Target, a bacterial phospholipid-binding protein: MKARHLLPVLAAAITFPALSSPVMTLTSQDIQEGSRMAKHFVFNGFGCSGDNLSPQLSWNNAPKGTKSFAITAYDPDAPTGSGWWHWVALDIAADQHNVARGAAKQLKGVRELNNDYGFSGFGGACPPQGHGMHRYQFTVWALPFEKMEIPQGASNALVGFMLRANALEQATLTATYVNE

Starting design, a 68-residue minibinder: MRRFEELSEDVQAAILFAEAMLEHMSIPSKEEDPEAYEDFVREALQFAKDLGNFDEEEFEEALEYFGV

Structure prediction before any mutation:
Amino acid sequence: MKARHLLPVLAAAITFPALSSPVMTLTSQDIQEGSRMAKHFVFNGFGCSGDNLSPQLSWNNAPKGTKSFAITAYDPDAPTGSGWWHWVALDIAADQHNVARGAAKQLKGVRELNNDYGFSGFGGACPPQGHGMHRYQFTVWALPFEKMEIPQGASNALVGFMLRANALEQATLTATYVNE
Amino acid sequence: MRRFEELSEDVQAAILFAEAMLEHMSIPSKEEDPEAYEDFVREALQFAKDLGNFDEEEFEEALEYFGV
Repeated sequence: MKARHLLPVLAAAITFPALSSPVMTLTSQDIQEGSRMAKHFVFNGFGCSGDNLSPQLSWNNAPKGTKSFAITAYDPDAPTGSGWWHWVALDIAADQHNVARGAAKQLKGVRELNNDYGFSGFGGACPPQGHGMHRYQFTVWALPFEKMEIPQGASNALVGFMLRANALEQATLTATYVNE
Repeated sequence: MRRFEELSEDVQAAILFAEAMLEHMSIPSKEEDPEAYEDFVREALQFAKDLGNFDEEEFEEALEYFGV
């Protein structure tokens, strides 16, 4: 007596090509990925003679659950062991997706920590003369809380770690500068 | 000369800033180029003084820490 198994209908695994979800992106009218920054965004001091303006930034496609944004500007090529934090802006409202050129110190409801130059807001690029090209990483961080709790006396490096640990998503735009 | 921990918080912060800036700008050590070192330390401490509220006496204490 041969039992013939009815083969289950071949469930054709309908493999749709994986459509990437829209990812958060960061763009600027003032800086381009991999390009040298104009002197508008260079520091004024320590041998640099720029305008010290924060660049215009725009972002979109923030993930669900975003309750605030942060913006950082970071030079990983600075020879300090911890880079150089040019801007740390926290608690940007979830409905805000743009900052104008020169917006540093003019953002309502935003907490701008002291940068590594020691003042709140944006400090422009000023790499060592003759050191070659440095990267300046502008990152927007989508966060699941309205306000970020920072330990008293936290370094900007610790804040950067906490942003990376807590962010739902981040987007980075990398500019360059060389001080000849 | 007072030890670092005996200095005021404002002088300590200025010293730490100047040390960070010496590294950031890759300034030669005092032994390698004493004039460049001393000029840069004065500039960095003056920058910190202009941001903060420490006086001329505290500025001189910070200079003494660097041997300037």

The site consists mostly of target loops, including the aromatic residues F43, F46, Y117 and F119, with W84 on a strand. The binder meets it with helices 1 and 2 and the loop between them. All structures, and all gains, losses and neutral effects, are computational estimates rather than measurements. Each mutant is built from and compared with the reference, the best binder so far.

## Mutant 1: positions 22 and 47

The mutations are L to Q at position 22, a helix 1 residue without stable target contact, and F to Y at position 47, where helix 2 meets target F43, F46, Y117 and F119. Relative to the reference, predicted binding improves, and both are kept.

Q22 makes no lasting contact either. Y47 retains target F43 and F46, loses F119 and hydrogen-bonds to the Y117 backbone. That bond may help, but neither mutation is isolated.

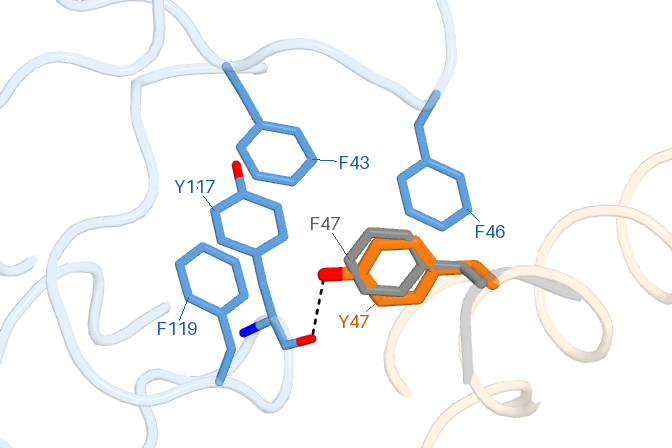
F to Y at position 47, with the old side chain gray, the new one orange and target F43, F46, Y117 and F119 blue. In every panel, a dashed line is a polar contact in that particular model; a bond that most other predictions lack is treated as absent in the text.

## Mutant 2: position 26

S to M at position 26 replaces a loop residue resting against target P128. The mutant shows improved predicted binding and becomes the reference.

M26 reaches target P79 and H131 as well as P128. Its longer, nonpolar side chain probably bridges ring surfaces that serine cannot span.

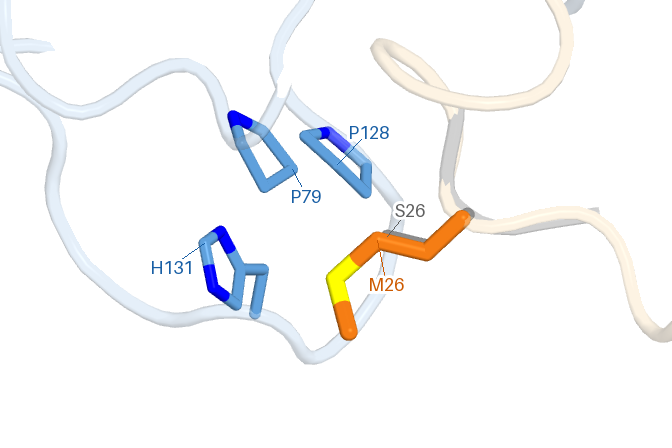
S to M at position 26, with target P79, P128 and H131.

## Mutant 3: positions 44 and 47

A to G at position 44 accompanies Y to F at position 47, both in helix 2. A44 grazes target F46, while Y47 contacts target F43, F46 and the Y117 backbone. The pair is computed to be strongly affinity-reducing and is discarded.

G44 still grazes target F46, and F47 trades the hydrogen bond for packing against target Y117 and F119. Glycine may destabilize the helix, although the two effects are not separated.

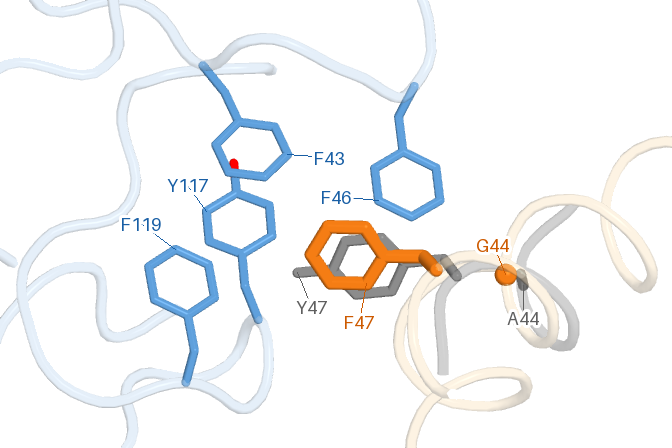
Y to F at position 47 and A to G at position 44, with target F43, F46, Y117 and F119.

## Mutant 4: position 2

R to K at position 2 alters a loop residue with no persistent target contact. Modelled binding holds about steady, and R2 stays.

Lysine also makes no lasting contact and preserves the charge, which likely explains the indifference.

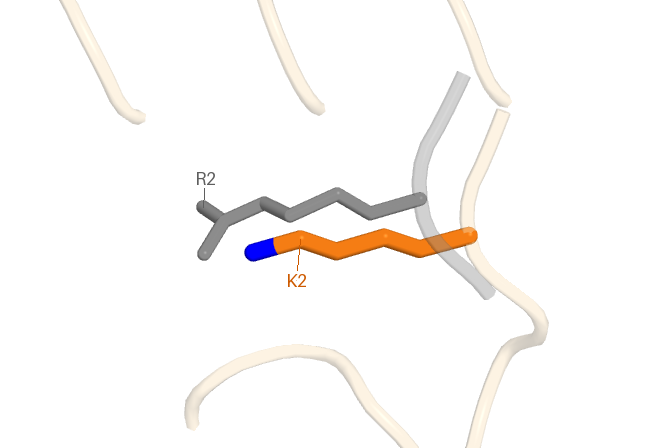
R to K at position 2, with no target residue near enough to draw.

## Mutant 5: positions 21 and 44

M to R at position 21 is paired with A to V at position 44. M21 in helix 1 lies against target F46, W84 and Y117, and A44 brushes target F46. Predicted binding deteriorates sharply, and neither is kept.

No reliable bound arrangement emerges. A charge among aromatic rings may be costly to bury, or valine may crowd the interface.

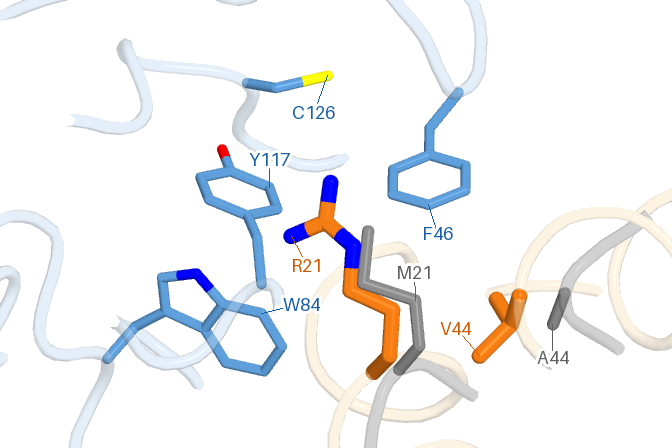
M to R at position 21 and A to V at position 44, with target F46, W84, Y117 and C126.

## Mutant 6: position 23

E to G at position 23 replaces a helix 1 side chain that contacts target T80. The mutant shows reduced predicted binding and is set aside.

G23 only skims target P79 and T80. Lost packing and a more flexible helix plausibly outweigh the contacts that binder E43 and A44 gain with target F46.

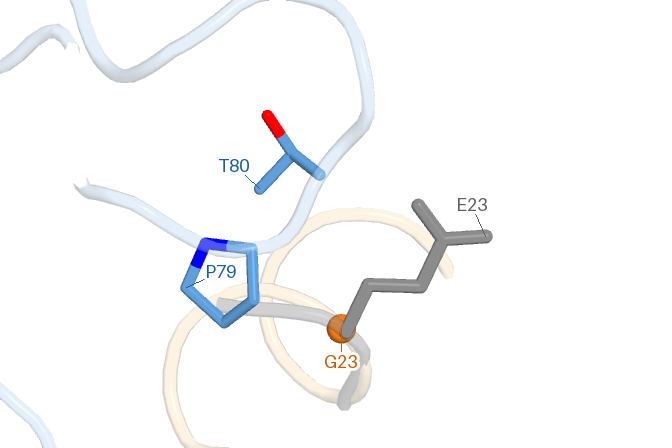
E to G at position 23, with target P79 and T80.

## Mutant 7: position 17

F to V at position 17 changes a helix 1 residue seated against target F46 and Y117. The mutation is predicted to cut affinity severely, so F17 remains.

The binder cannot be placed with confidence. Valine is probably too short to replace the ring, and it favors helices less.

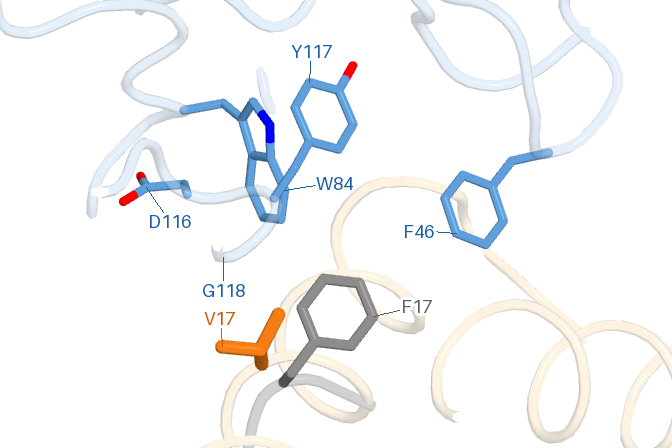
F to V at position 17, with target F46, W84, D116, Y117 and G118.

## Mutant 8: positions 17 and 25

F to Y at position 17 comes with M to G at position 25, both in helix 1. F17 contacts target F46 and Y117, while M25 lightly touches target F46, C126, P127 and P128. Modelled binding drops steeply, and the reference stands.

The bound geometry is uncertain. Burial of the tyrosine hydroxyl, loosening of the helix by glycine, or both could be responsible.

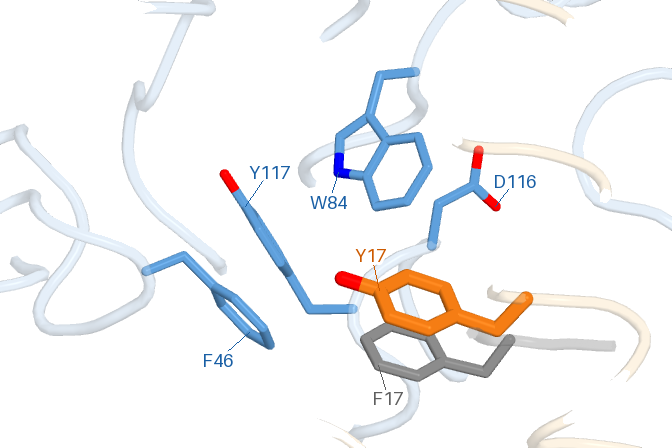
F to Y at position 17, with the mutant overlaid on the reference pose beside target F46, W84, D116 and Y117.

## Mutant 9: positions 47 and 54

Y to F at position 47 is combined with F to I at position 54. Y47 contacts target F43, F46 and the Y117 backbone, whereas binder loop residue F54 has no stable target partner. Predicted binding improves, and this mutant becomes the reference.

F47 lies against target F43, F46, Y117 and F119. I54 makes no lasting contact, but binder N53 now hydrogen-bonds to the target G118 backbone. Binder L51 shifts from target G118 to F119, and binder H24 gains target A78. The loop may settle differently, though neither mutation alone can be credited. The result also points to glycine as the likelier liability in mutant 3.

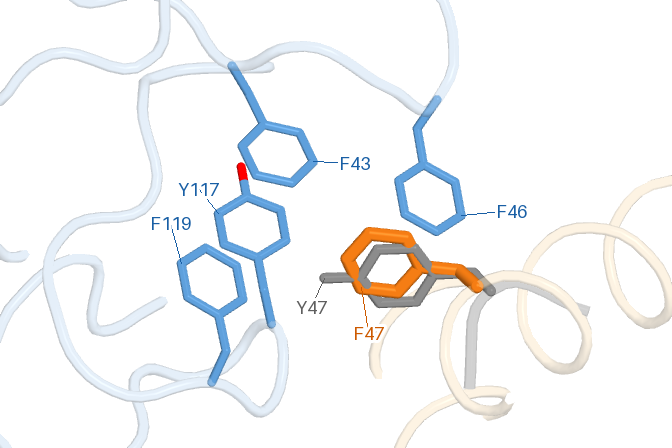
Y to F at position 47, with target F43, F46, Y117 and F119.

## Mutant 10: positions 40 and 51

F to V at position 40 and L to P at position 51 alter helix 2 residues touching target F46 and F119, respectively. The mutant shows greatly reduced predicted binding and is dropped.

V40 scarcely reaches target F46, and P51 has no stable contact. Binder F17, H24 and F47 also lose some packing. Proline may distort the helix, compounding the loss of the ring at position 40.

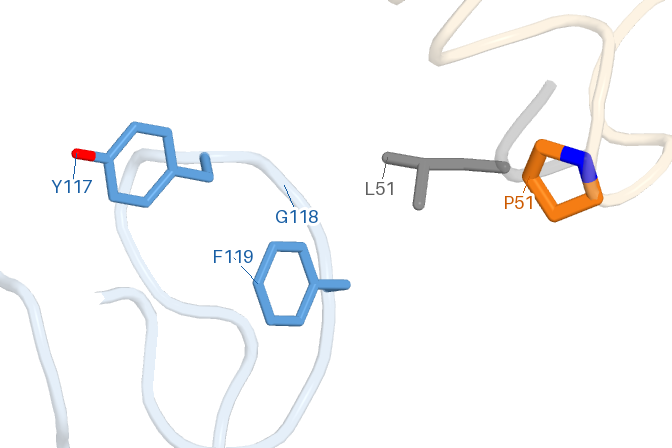
L to P at position 51, with target Y117, G118 and F119.

## Mutant 11: position 25

M to I at position 25 replaces a helix 1 residue in glancing contact with target F46, C126, P127 and P128. The mutation is computed to be strongly affinity-reducing, so M25 stays.

I25 settles against target F46 alone. The contacts do not readily explain so large a loss, but a β-branched side chain may fit this helix end poorly.

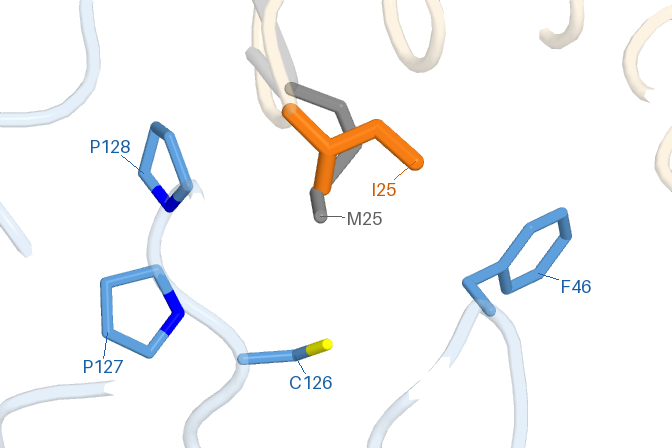
M to I at position 25, with target F46, C126, P127 and P128.

## Mutant 12: positions 17 and 43

F to E at position 17 is paired with E to P at position 43. In the reference, F17 contacts target F46, W84 and Y117, and E43 in helix 2 contacts target F46. Modelled binding falls sharply, and both are rejected.

E17 touches target Y117 and G118 but neither F46 nor W84, and binder P43 disengages. A carboxylate likely suits this aromatic patch poorly, and proline may disrupt helix 2.

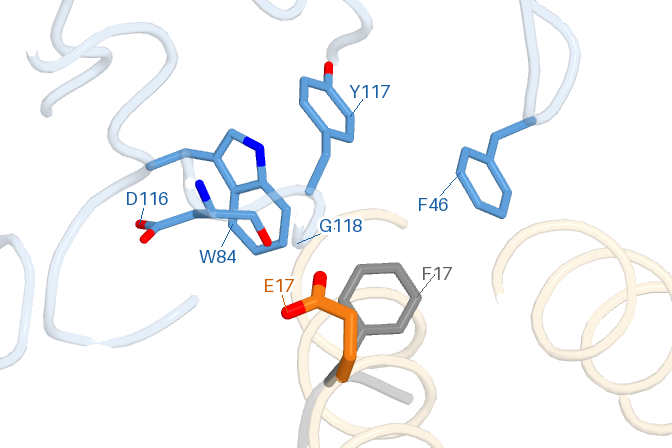
F to E at position 17, with target F46, W84, D116, Y117 and G118.

## Mutant 13: positions 26 and 47

M to T at position 26 accompanies F to Y at position 47. M26 spans target P79, P128 and H131, and F47 meets target F43, F46, Y117 and F119. Predicted binding deteriorates, leaving the reference unchanged.

T26 hydrogen-bonds to target H131 but loses P79. Y47 bonds to the target Y117 backbone but loses F119. Together, the added hydrogen bonds appear not to repay the lost nonpolar packing.

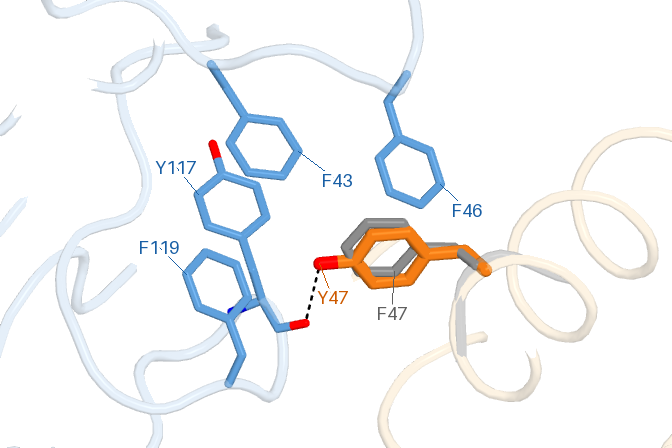
F to Y at position 47, with target F43, F46, Y117 and F119.

## Mutant 14: position 23

E to F at position 23 changes the helix 1 residue beside target T80. The mutant shows weaker predicted binding and is not retained.

F23 also contacts target T80, so the contacts leave the decline unexplained. A bulky nonpolar ring may be unfavorable at this probably exposed position.

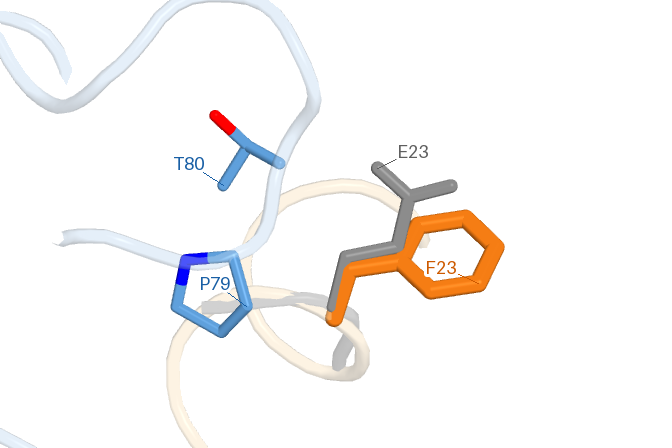
E to F at position 23, with target P79 and T80.

## Mutant 15: position 23

E to R at position 23 reverses the charge of the residue touching target T80. The mutation is predicted to be roughly affinity-neutral, and E23 stays.

R23 keeps that contact, suggesting that a long, polar side chain matters more than the sign of its charge.

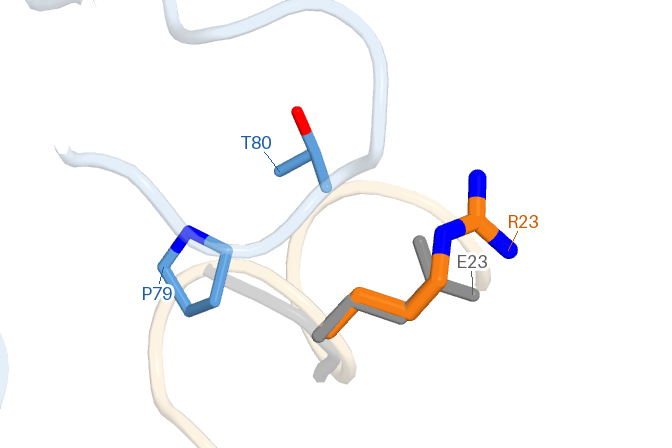
E to R at position 23, with target P79 and T80.

## Final design and target preferences

The best design is mutant 9: MRRFEELSEDVQAAILFAEAMQEHMMIPSKEEDPEAYEDFVREALQFAKDLGNIDEEEFEEALEYFGV

It differs from the start by L to Q at position 22, S to M at position 26 and F to I at position 54. Its predicted binding is far better, and its interface is modelled with confidence.

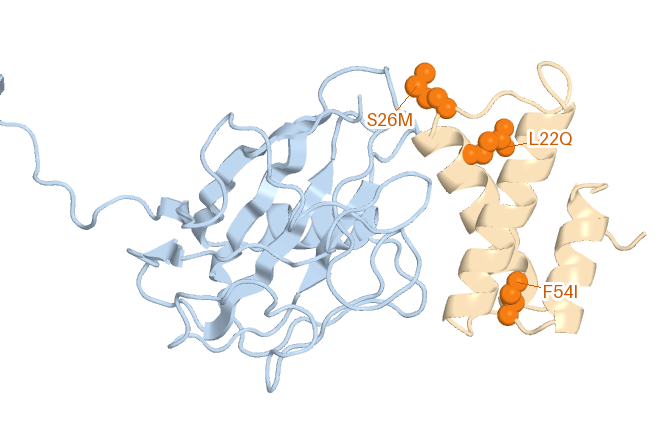
The final complex, with the target pale blue, the binder pale orange and side chains that differ from the start as orange spheres.

The predictions favor a nonpolar binder face over the target's aromatic residues, formed by phenylalanine at positions 17 and 40, methionine at 21, leucine at 51 and an aromatic ring at 47. Phenylalanine at 47 packs more broadly than tyrosine, although that exchange is never tested alone. Near target P128, they favor flexible methionines at 25 and 26.

Around this core, binder H24 meets target A78 and W84, binder E43 meets target F46, and binder N53 bonds to the target G118 backbone. Position 23 fares best with a long side chain of either charge. The predictions disfavor β-branched residues at 17 and 25 and glycine or phenylalanine at 23. Less directly, the paired mutations argue against charges in the aromatic patch and glycine or proline within the interface helices.